# Reshaping a nanobody against an OmpR family regulator

The target is a DNA-binding response regulator of the OmpR family from Sphingobacteriaceae, possibly a single domain of it: MKRILVIEDDQDIADIVEYALTEKYMVQTQTDNNLILNSIENFTPDLIMLDNQLGQKNAPEIIKQIKSVDAYKNIPFVLFSGHHDIKRIAIEIDADAYLAKPFSLVDLYSCIDLVLTDCA

The starting nanobody, numbered sequentially rather than by an antibody scheme, is: EVQLVESGGGLVQAGGSLRLSCVASGIDSGLQFMAWYRQPPGNERDWVATIWEEIIKYADSVKGRFTVSRDNAKNTLYLQMNSLEPEDTATYYCWDYFNNIWGQGTLVTVSS

A model of the two together, with the target as the first chain:
Amino acid sequence: MKRILVIEDDQDIADIVEYALTEKYMVQTQTDNNLILNSIENFTPDLIMLDNQLGQKNAPEIIKQIKSVDAYKNIPFVLFSGHHDIKRIAIEIDADAYLAKPFSLVDLYSCIDLVLTDCA
Amino acid sequence: EVQLVESGGGLVQAGGSLRLSCVASGIDSGLQFMAWYRQPPGNERDWVATIWEEIIKYADSVKGRFTVSRDNAKNTLYLQMNSLEPEDTATYYCWDYFNNIWGQGTLVTVSS
Repeated sequence: MKRILVIEDDQDIADIVEYALTEKYMVQTQTDNNLILNSIENFTPDLIMLDNQLGQKNAPEIIKQIKSVDAYKNIPFVLFSGHHDIKRIAIEIDADAYLAKPFSLVDLYSCIDLVLTDCA
Repeated sequence: EVQLVESGGGLVQAGGSLRLSCVASGIDSGLQFMAWYRQPPGNERDWVATIWEEIIKYADSVKGRFTVSRDNAKNTLYLQMNSLEPEDTATYYCWDYFNNIWGQGTLVTVSS
């Protein structure tokens, strides 16, 4: 069963996204940007999901932090955002996919499955 | 342009019931990813329940007593509150995740 790490600073959003995904995947959430690298080390995710509007850090800063560690830099990730420039941001940070808000549960599953298949 | 308006709050005795409504305007795609929060007097806002499509989750403190539902034809989210306790006294807010919009709140007071 593939392992998904969800990085989302709103714990209530993180919890329902986890609930939506746990039927098909192993899921862990992280809401504290200072603990992201610990979560990756302990959970060993196959894919990282990242909300572009996290806390005081933006997605580019978080991805730069993750990619600074050689062991983690090839973990595929999906960016989700309501930002009108989501495509440009996804290119800037070399995201494997992006998911524009609003999105359905079907869109979420399809995006995750595609990324896990193509980057496997 | 998106607005959320809560109503249905009031004074109720312990053990009683209330039904809160959250009416949305400016939404054409329905109420897909919504939540209820509450703020007890003098305290921080606490999560109550979230609904995303067919998925509904509740805080442990309200499980079995509160039920979330929605009517997309009326753009309305409901919170049915049963077996109310004084600890449920709070201002209740609805929240739209995709638009990041809060309602103004509706006060629920549960007397012992």

All structures and binding outcomes here are computed predictions, and none comes from an experiment.

## T to W at position 50, I to L at position 51

In the binder's CDR2, T50 rests against the target's I16, while I51 has no stable contact. Does this mutant bind better than the starting sequence?

No, it is predicted to bind more poorly, and no reliable binding pose emerges. Tryptophan may be too bulky for the space beside I16, although the replacement at 51 could also matter. The starting sequence remains the parent sequence.

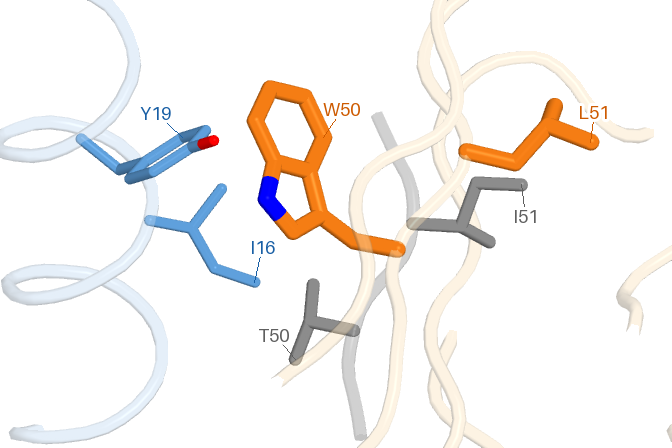
T to W at 50 and I to L at 51 near the target's I16 and Y19, with old side chains gray, new ones orange and target residues blue. Throughout, dashed lines are the polar contacts of just the one model drawn; a bond that most other predictions lack is treated as absent in the text.

## W to F at position 52, F to W at position 98

W52 in CDR2 covers the target's hydrophobic I16, V17, A20, F103, L105 and L108. F98 in CDR3 lies along the target's loop at K101, P102 and F103. Does exchanging these rings leave binding unchanged?

No, predicted binding goes up. F52 keeps only I16, F103 and L105, W98 meets the same loop residues, and framework W47 loses the target's D12. The smaller ring may fit more comfortably at 52, or the larger may cover the loop better. Both replacements enter the parent sequence.

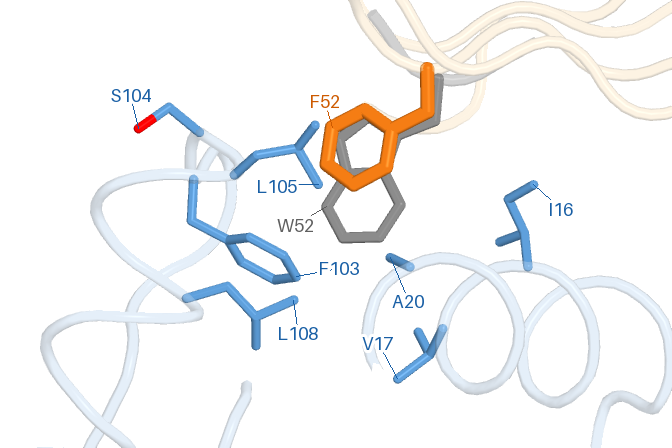
W to F at 52, with the target's I16, V17, A20, F103, L105 and L108.

## K to Q at position 57

The binder's K57, in CDR2, leans on the target's I16. It also touches Y19 on the same helix. Is removing its charge likely to harm binding?

No, the prediction is about neutral. Q57 retains I16 and lets go of Y19, which suggests that neither the charge nor that contact contributes much. The parent sequence keeps lysine.

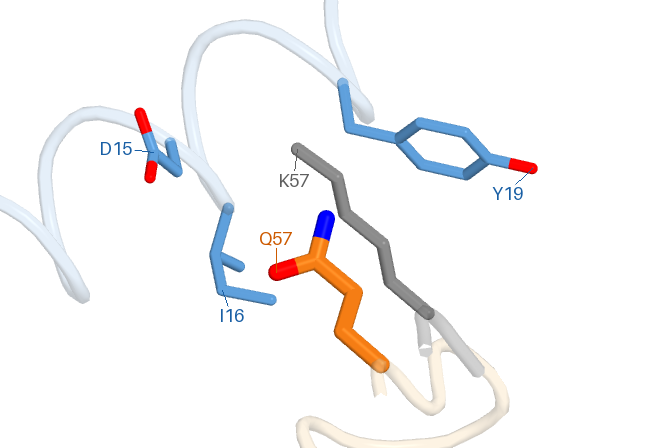
K to Q at 57, with the target's D15, I16 and Y19.

## F to Y at position 33, Y to W at position 97

F33 in CDR1 touches the target's I16. Y97 in CDR3 lies against the target's I13 and K101, hydrogen bonding to the lysine. What does enlarging both do to binding?

It greatly weakens predicted binding, leaving no trustworthy pose. One replacement brings a hydroxyl toward a hydrophobic surface, while the other trades a hydrogen-bonding hydroxyl for bulk. Either could be responsible, and neither is kept.

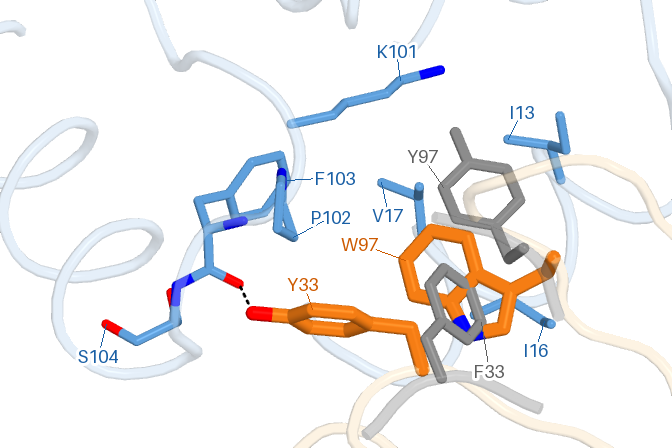
Y to W at 97 and F to Y at 33, with the target's I13, I16, K101 and F103.

## I to T at position 55, Y to H at position 97

The binder's I55, in CDR2, nestles among the target's Y19, A20 and L105, and Y97 still reaches the target's I13 and K101. Is this mutant a better binder than the parent sequence?

No, it is predicted to be far poorer, with no dependable pose. Threonine probably suits the hydrophobic patch less well, and histidine may lack tyrosine's reach. Both are dropped.

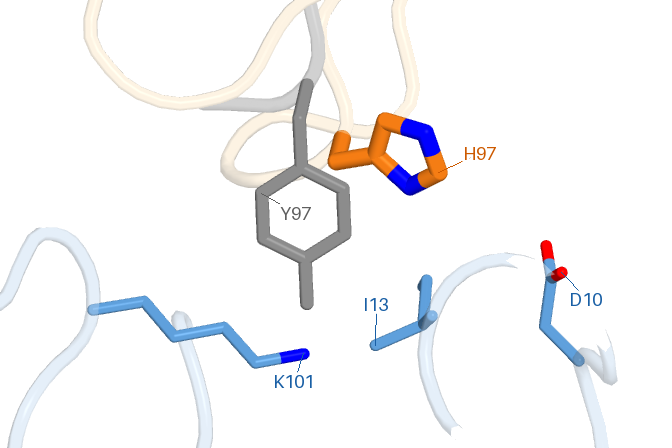
Y to H at 97, with the target's D10, I13 and K101.

## Q to N at position 32, N to K at position 100

Neither Q32 in CDR1 nor N100 in CDR3 has a lasting contact with the target. Does replacing them leave binding unchanged?

No, predicted binding rises, and the pose shifts. N32 hydrogen bonds to the backbone of the target's F103, and K100 forms a salt bridge with the target's D10. The binder's F33, E54 and W98 gain contacts with the target's D12, L105 and I13, respectively. The binder's T50 and K57 leave I16, and its Y37 loses a hydrogen bond to D12.

The new polar links plausibly anchor the shifted pose, though their shares cannot be separated. This mutant becomes the parent sequence.

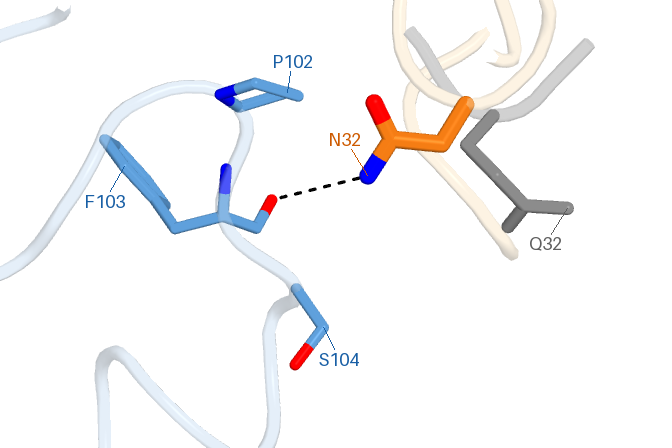
Q to N at 32, with the target's P102, F103 and S104.

## N to T at position 32, Y to W at position 97

The binder's N32 bonds to the target's F103 backbone, and Y97 now sits against the target's D12. Are these replacements likely to be harmful?

Yes, they are predicted to be very harmful, and the pose becomes uncertain. Threonine may not reach the backbone as asparagine does, and tryptophan may crowd position 97. The parent sequence stands.

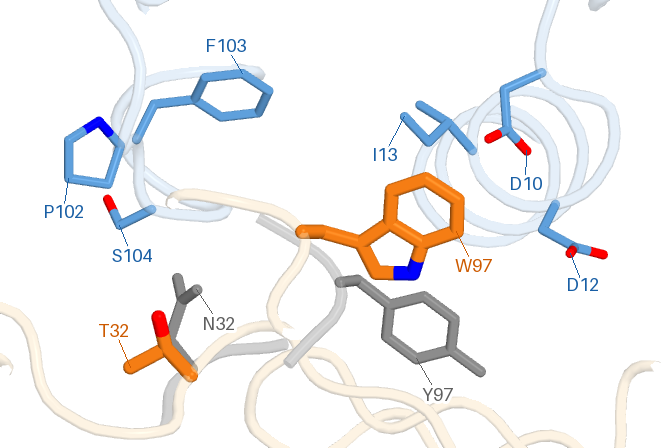
Y to W at 97 and N to T at 32, with the target's D12, I13 and F103.

## F to L at position 33, Y to R at position 97

The binder's F33 spans the target's D12, I13 and I16, and Y97 also meets D12. What does giving up both rings do to binding?

It sharply weakens modelled binding, and no convincing pose remains. Arginine could in principle pair with aspartate, but flat rings may fit this helix better than either new side chain. Neither is retained.

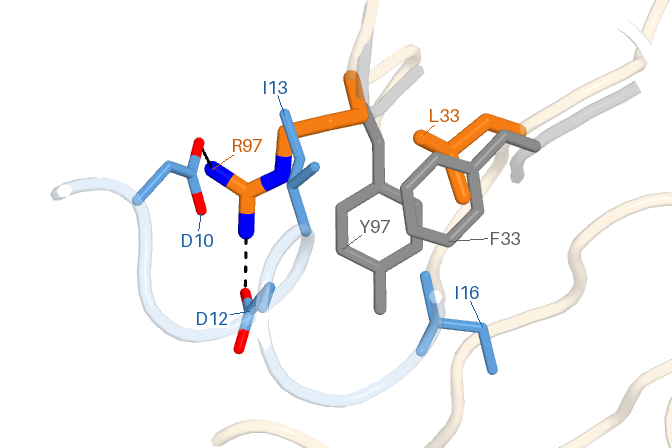
Y to R at 97 and F to L at 33, with the target's D10, D12, I13 and I16.

## E to Y at position 53, W to M at position 98

E53 in CDR2 touches the target's S104 and L105 and hydrogen bonds to the L105 backbone. The binder's W98 covers the target's I13, K101, P102 and F103. Does this mutant outdo the parent sequence?

No, it is expected to bind far more poorly, and it cannot be placed with confidence. Tyrosine probably cannot reproduce the backbone bond, and methionine lacks tryptophan's broad face. Both are discarded.

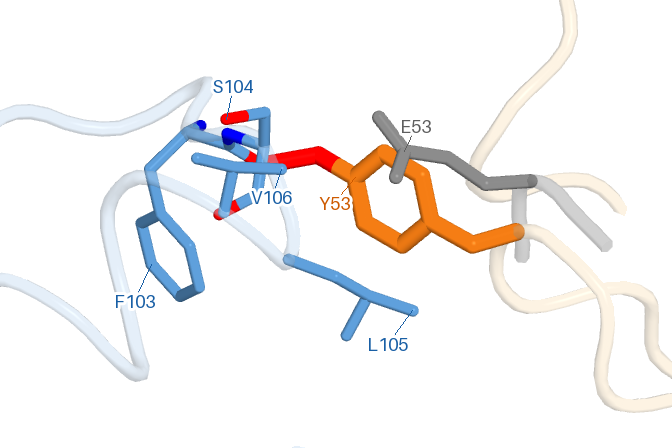
E to Y at 53, with the target's F103, S104, L105 and V106.

## E to D at position 53

The binder's E53 holds the target's S104 and L105, including that backbone hydrogen bond. Does shortening it by one carbon leave binding unchanged?

No, computed binding goes up, and this time a single replacement earns the credit. D53 makes the same contacts, while the binder's F33 loses the target's D12. The contacts do not explain the gain, though a shorter side chain may give up less freedom in forming the same bond. D53 joins the parent sequence.

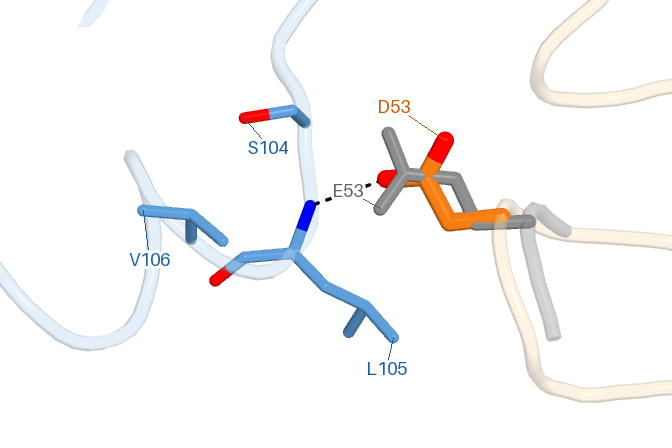
E to D at 53, with the target's S104, L105 and V106.

## N to L at position 32, F to V at position 52

The binder's N32 bonds to the target's F103 backbone, and F52 sits among the target's I16, F103 and L105. Are aliphatic side chains here likely to hurt?

Yes, the predicted harm is large, and no pose is well supported. Leucine's side chain cannot hydrogen bond, and valine probably leaves the hydrophobic patch underfilled. The parent sequence is unchanged.

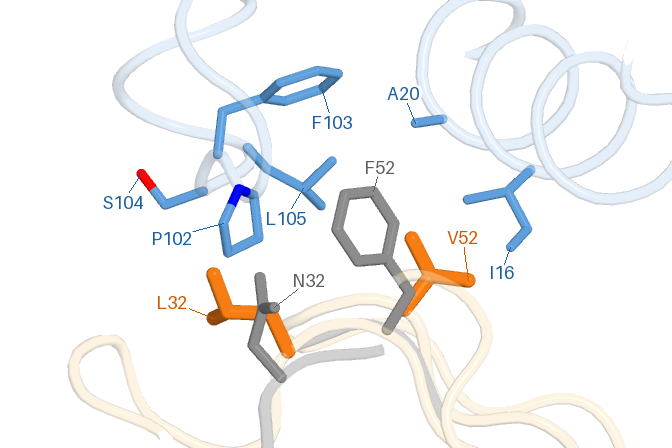
F to V at 52 and N to L at 32, with the target's I16, F103 and L105.

## S to N at position 29, W to F at position 98

S29 in CDR1 touches the target's P102, and the binder's W98 lies over the target's I13, K101, P102 and F103. What does this pair do to binding?

It weakens predicted binding greatly. Yet N29 and F98 touch the same residues as before, so the contacts offer no explanation. Phenylalanine may cover them less fully, but the replacement at 29 cannot be ruled out. Neither goes forward.

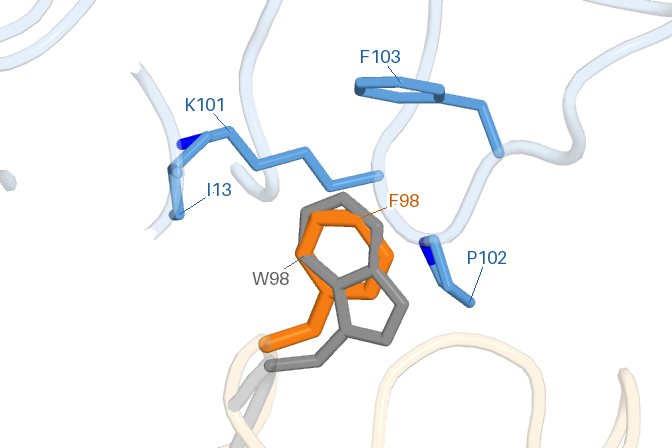
W to F at 98, with the target's I13, K101, P102 and F103.

## D to L at position 53, I to V at position 55

The binder's D53 touches the target's S104 and bonds to the L105 backbone, while I55 meets the target's Y19, A20 and L105. Is this mutant the better binder?

No, it is predicted to be much poorer, and its pose is unreliable. Leucine removes the hydrogen-bonding carboxylate and valine offers less hydrophobic surface, so the hold around L105 may loosen from both sides. The parent sequence stays.

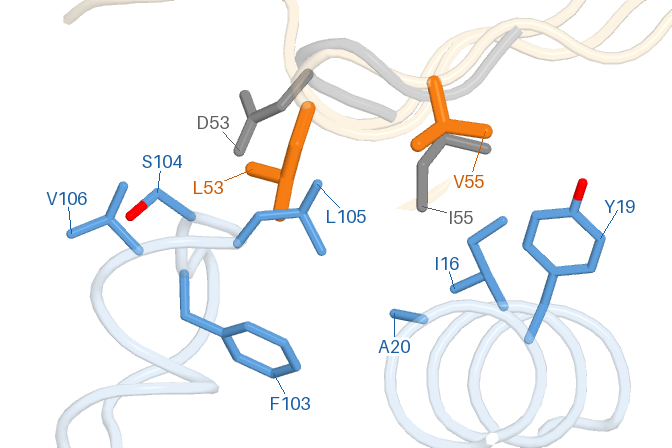
I to V at 55 and D to L at 53, with the mutant laid onto the parent sequence's pose near the target's Y19, A20, S104 and L105.

## D to T at position 28, K to Q at position 57

D28 in CDR1 makes no consistent contact, and the binder's K57 now rests on the target's Y19. Do these replacements leave binding unchanged?

No, predicted binding improves. T28 also lacks a stable contact, and Q57 only grazes the target's I16 and Y19, so the contacts do not account for it. Glutamine alone was neutral earlier, hinting at position 28, perhaps through reduced repulsion from an acidic target. That comparison used a different parent sequence, however, so the credit is uncertain. Both replacements are carried forward.

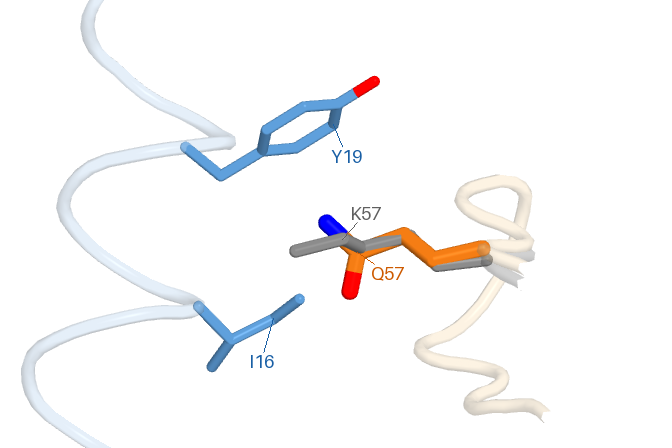
K to Q at 57, with the target's I16 and Y19.

## F to M at position 33, F to I at position 52

The binder's F33 contacts the target's I13 and I16, and F52 contacts the target's I16, F103 and L105. Is replacing both with other hydrophobic residues likely to be harmful?

Yes, severely so in the prediction. M33 loses I13, I52 loses F103, and the binder's I55 comes away from the target's A20 and L105. The binder's Q57 and Y97 gain the target's Y19 and I16, respectively, and K100 gains a salt bridge to D12, but these evidently do not compensate. Ring shape seems to matter beyond hydrophobicity, and the parent sequence keeps both phenylalanines.

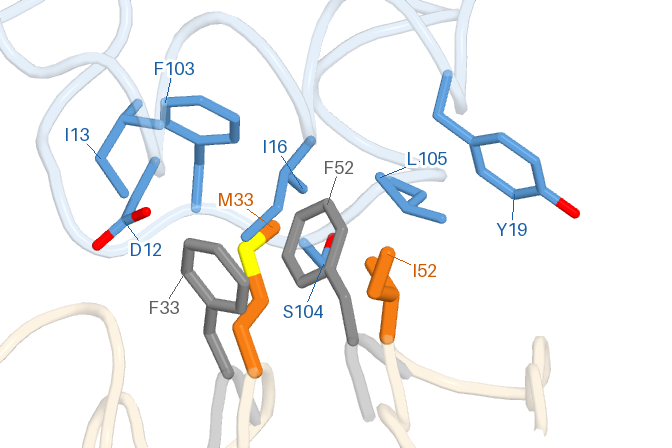
F to I at 52 and F to M at 33, with the target's I13, I16, F103 and L105.

## G to L at position 30, F to S at position 52

G30 in CDR1 just brushes the target's P102, while the binder's F52 bridges the target's I16, F103 and L105. What do these replacements do to binding?

They greatly weaken computed binding, and the pose moves. L30 has no steady partner. The binder's S52 and E54 meet the target's Y19, and I55 meets I16, but N32 and D53 lose their backbone hydrogen bonds. Without the ring, the binder may slide from the target's loop toward its helix, although leucine could contribute. Neither replacement is adopted.

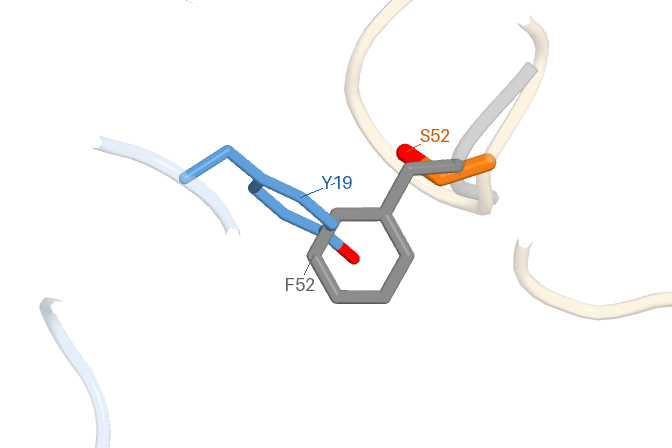
F to S at 52, with the old binder laid onto the new pose beside the target's Y19.

## G to V at position 30, N to H at position 32

The binder's G30 skims the target's P102, and N32 bonds to the target's F103 backbone. Does this mutant bind better than the parent sequence?

No, it is predicted to bind far worse. V30 makes no stable contact, and H32 lacks the hydrogen bond, instead touching the target's S104, as F52 now does too. The lost bond is a plausible cause, but valine may also restrict a loop shape that glycine allows. Both are set aside.

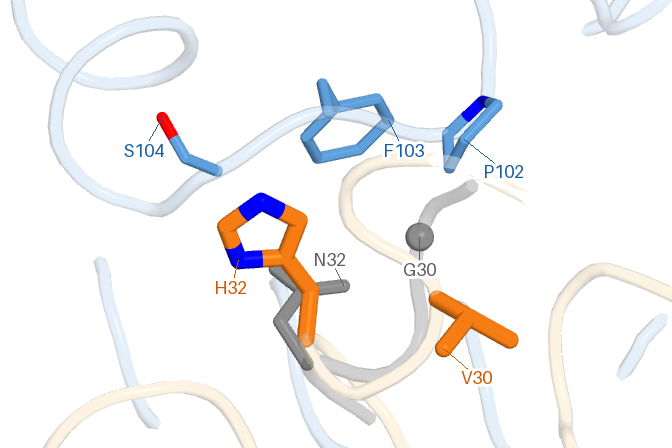
N to H at 32 and G to V at 30, with the target's P102, F103 and S104.

## S to N at position 29, N to G at position 32

The binder's S29 lightly touches the target's P102, and N32 holds the target's F103 backbone. Does this pair leave binding unchanged?

No, predicted binding goes down. N29 settles against P102, but G32 has no lasting contact, and the closer fit at 29 apparently does not repay the lost hydrogen bond. The parent sequence is retained.

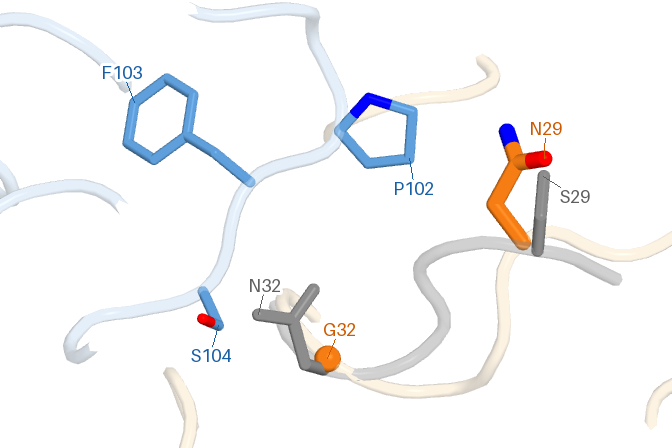
S to N at 29 and N to G at 32, with the target's P102, F103 and S104.

## What this target wants from a binder

The best design carries T28, N32, F52, D53, Q57, W98 and K100. It is predicted to bind far better than the starting nanobody, with a confidently modelled interface.

Its sequence is: EVQLVESGGGLVQAGGSLRLSCVASGITSGLNFMAWYRQPPGNERDWVATIFDEIIQYADSVKGRFTVSRDNAKNTLYLQMNSLEPEDTATYYCWDYWNKIWGQGTLVTVSS

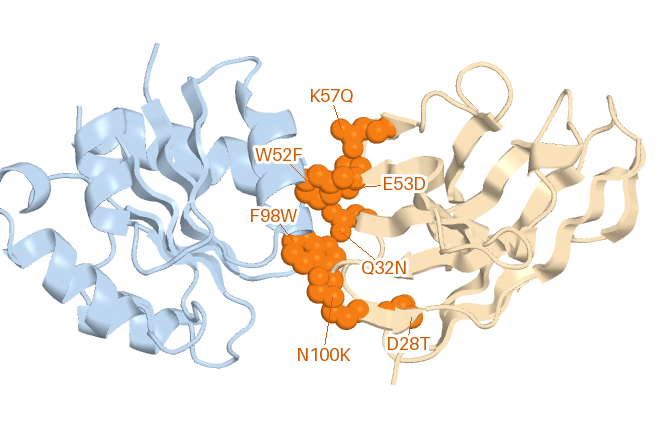
The final complex, with the target pale blue, the binder pale orange and side chains that differ from the start as orange spheres.

The predictions favor a close-fitting, largely aromatic surface across the target's helix and neighboring loop. On the binder, that means phenylalanine at 33 against the target's I13 and I16, phenylalanine at 52 among I16, F103 and L105, and tryptophan at 98 over I13 and K101 to F103. Isoleucine at 55 covers the target's Y19, A20 and L105, and tyrosine at 97 lies beside D12.

They also favor well-placed polar anchors: asparagine at 32 for the target's F103 backbone, aspartate at 53 for its L105 backbone, and lysine at 100 for its D10. Position 57 accepts either lysine or glutamine.

The predictions disfavor losing the rings or backbone hydrogen bonds, shrinking position 55, adding bulk at 30 or 50, and substituting at 33 or 97, even with other aromatics. These warnings come from paired replacements, so each is less certain than the preference for aspartate over glutamate at 53, which was tested alone.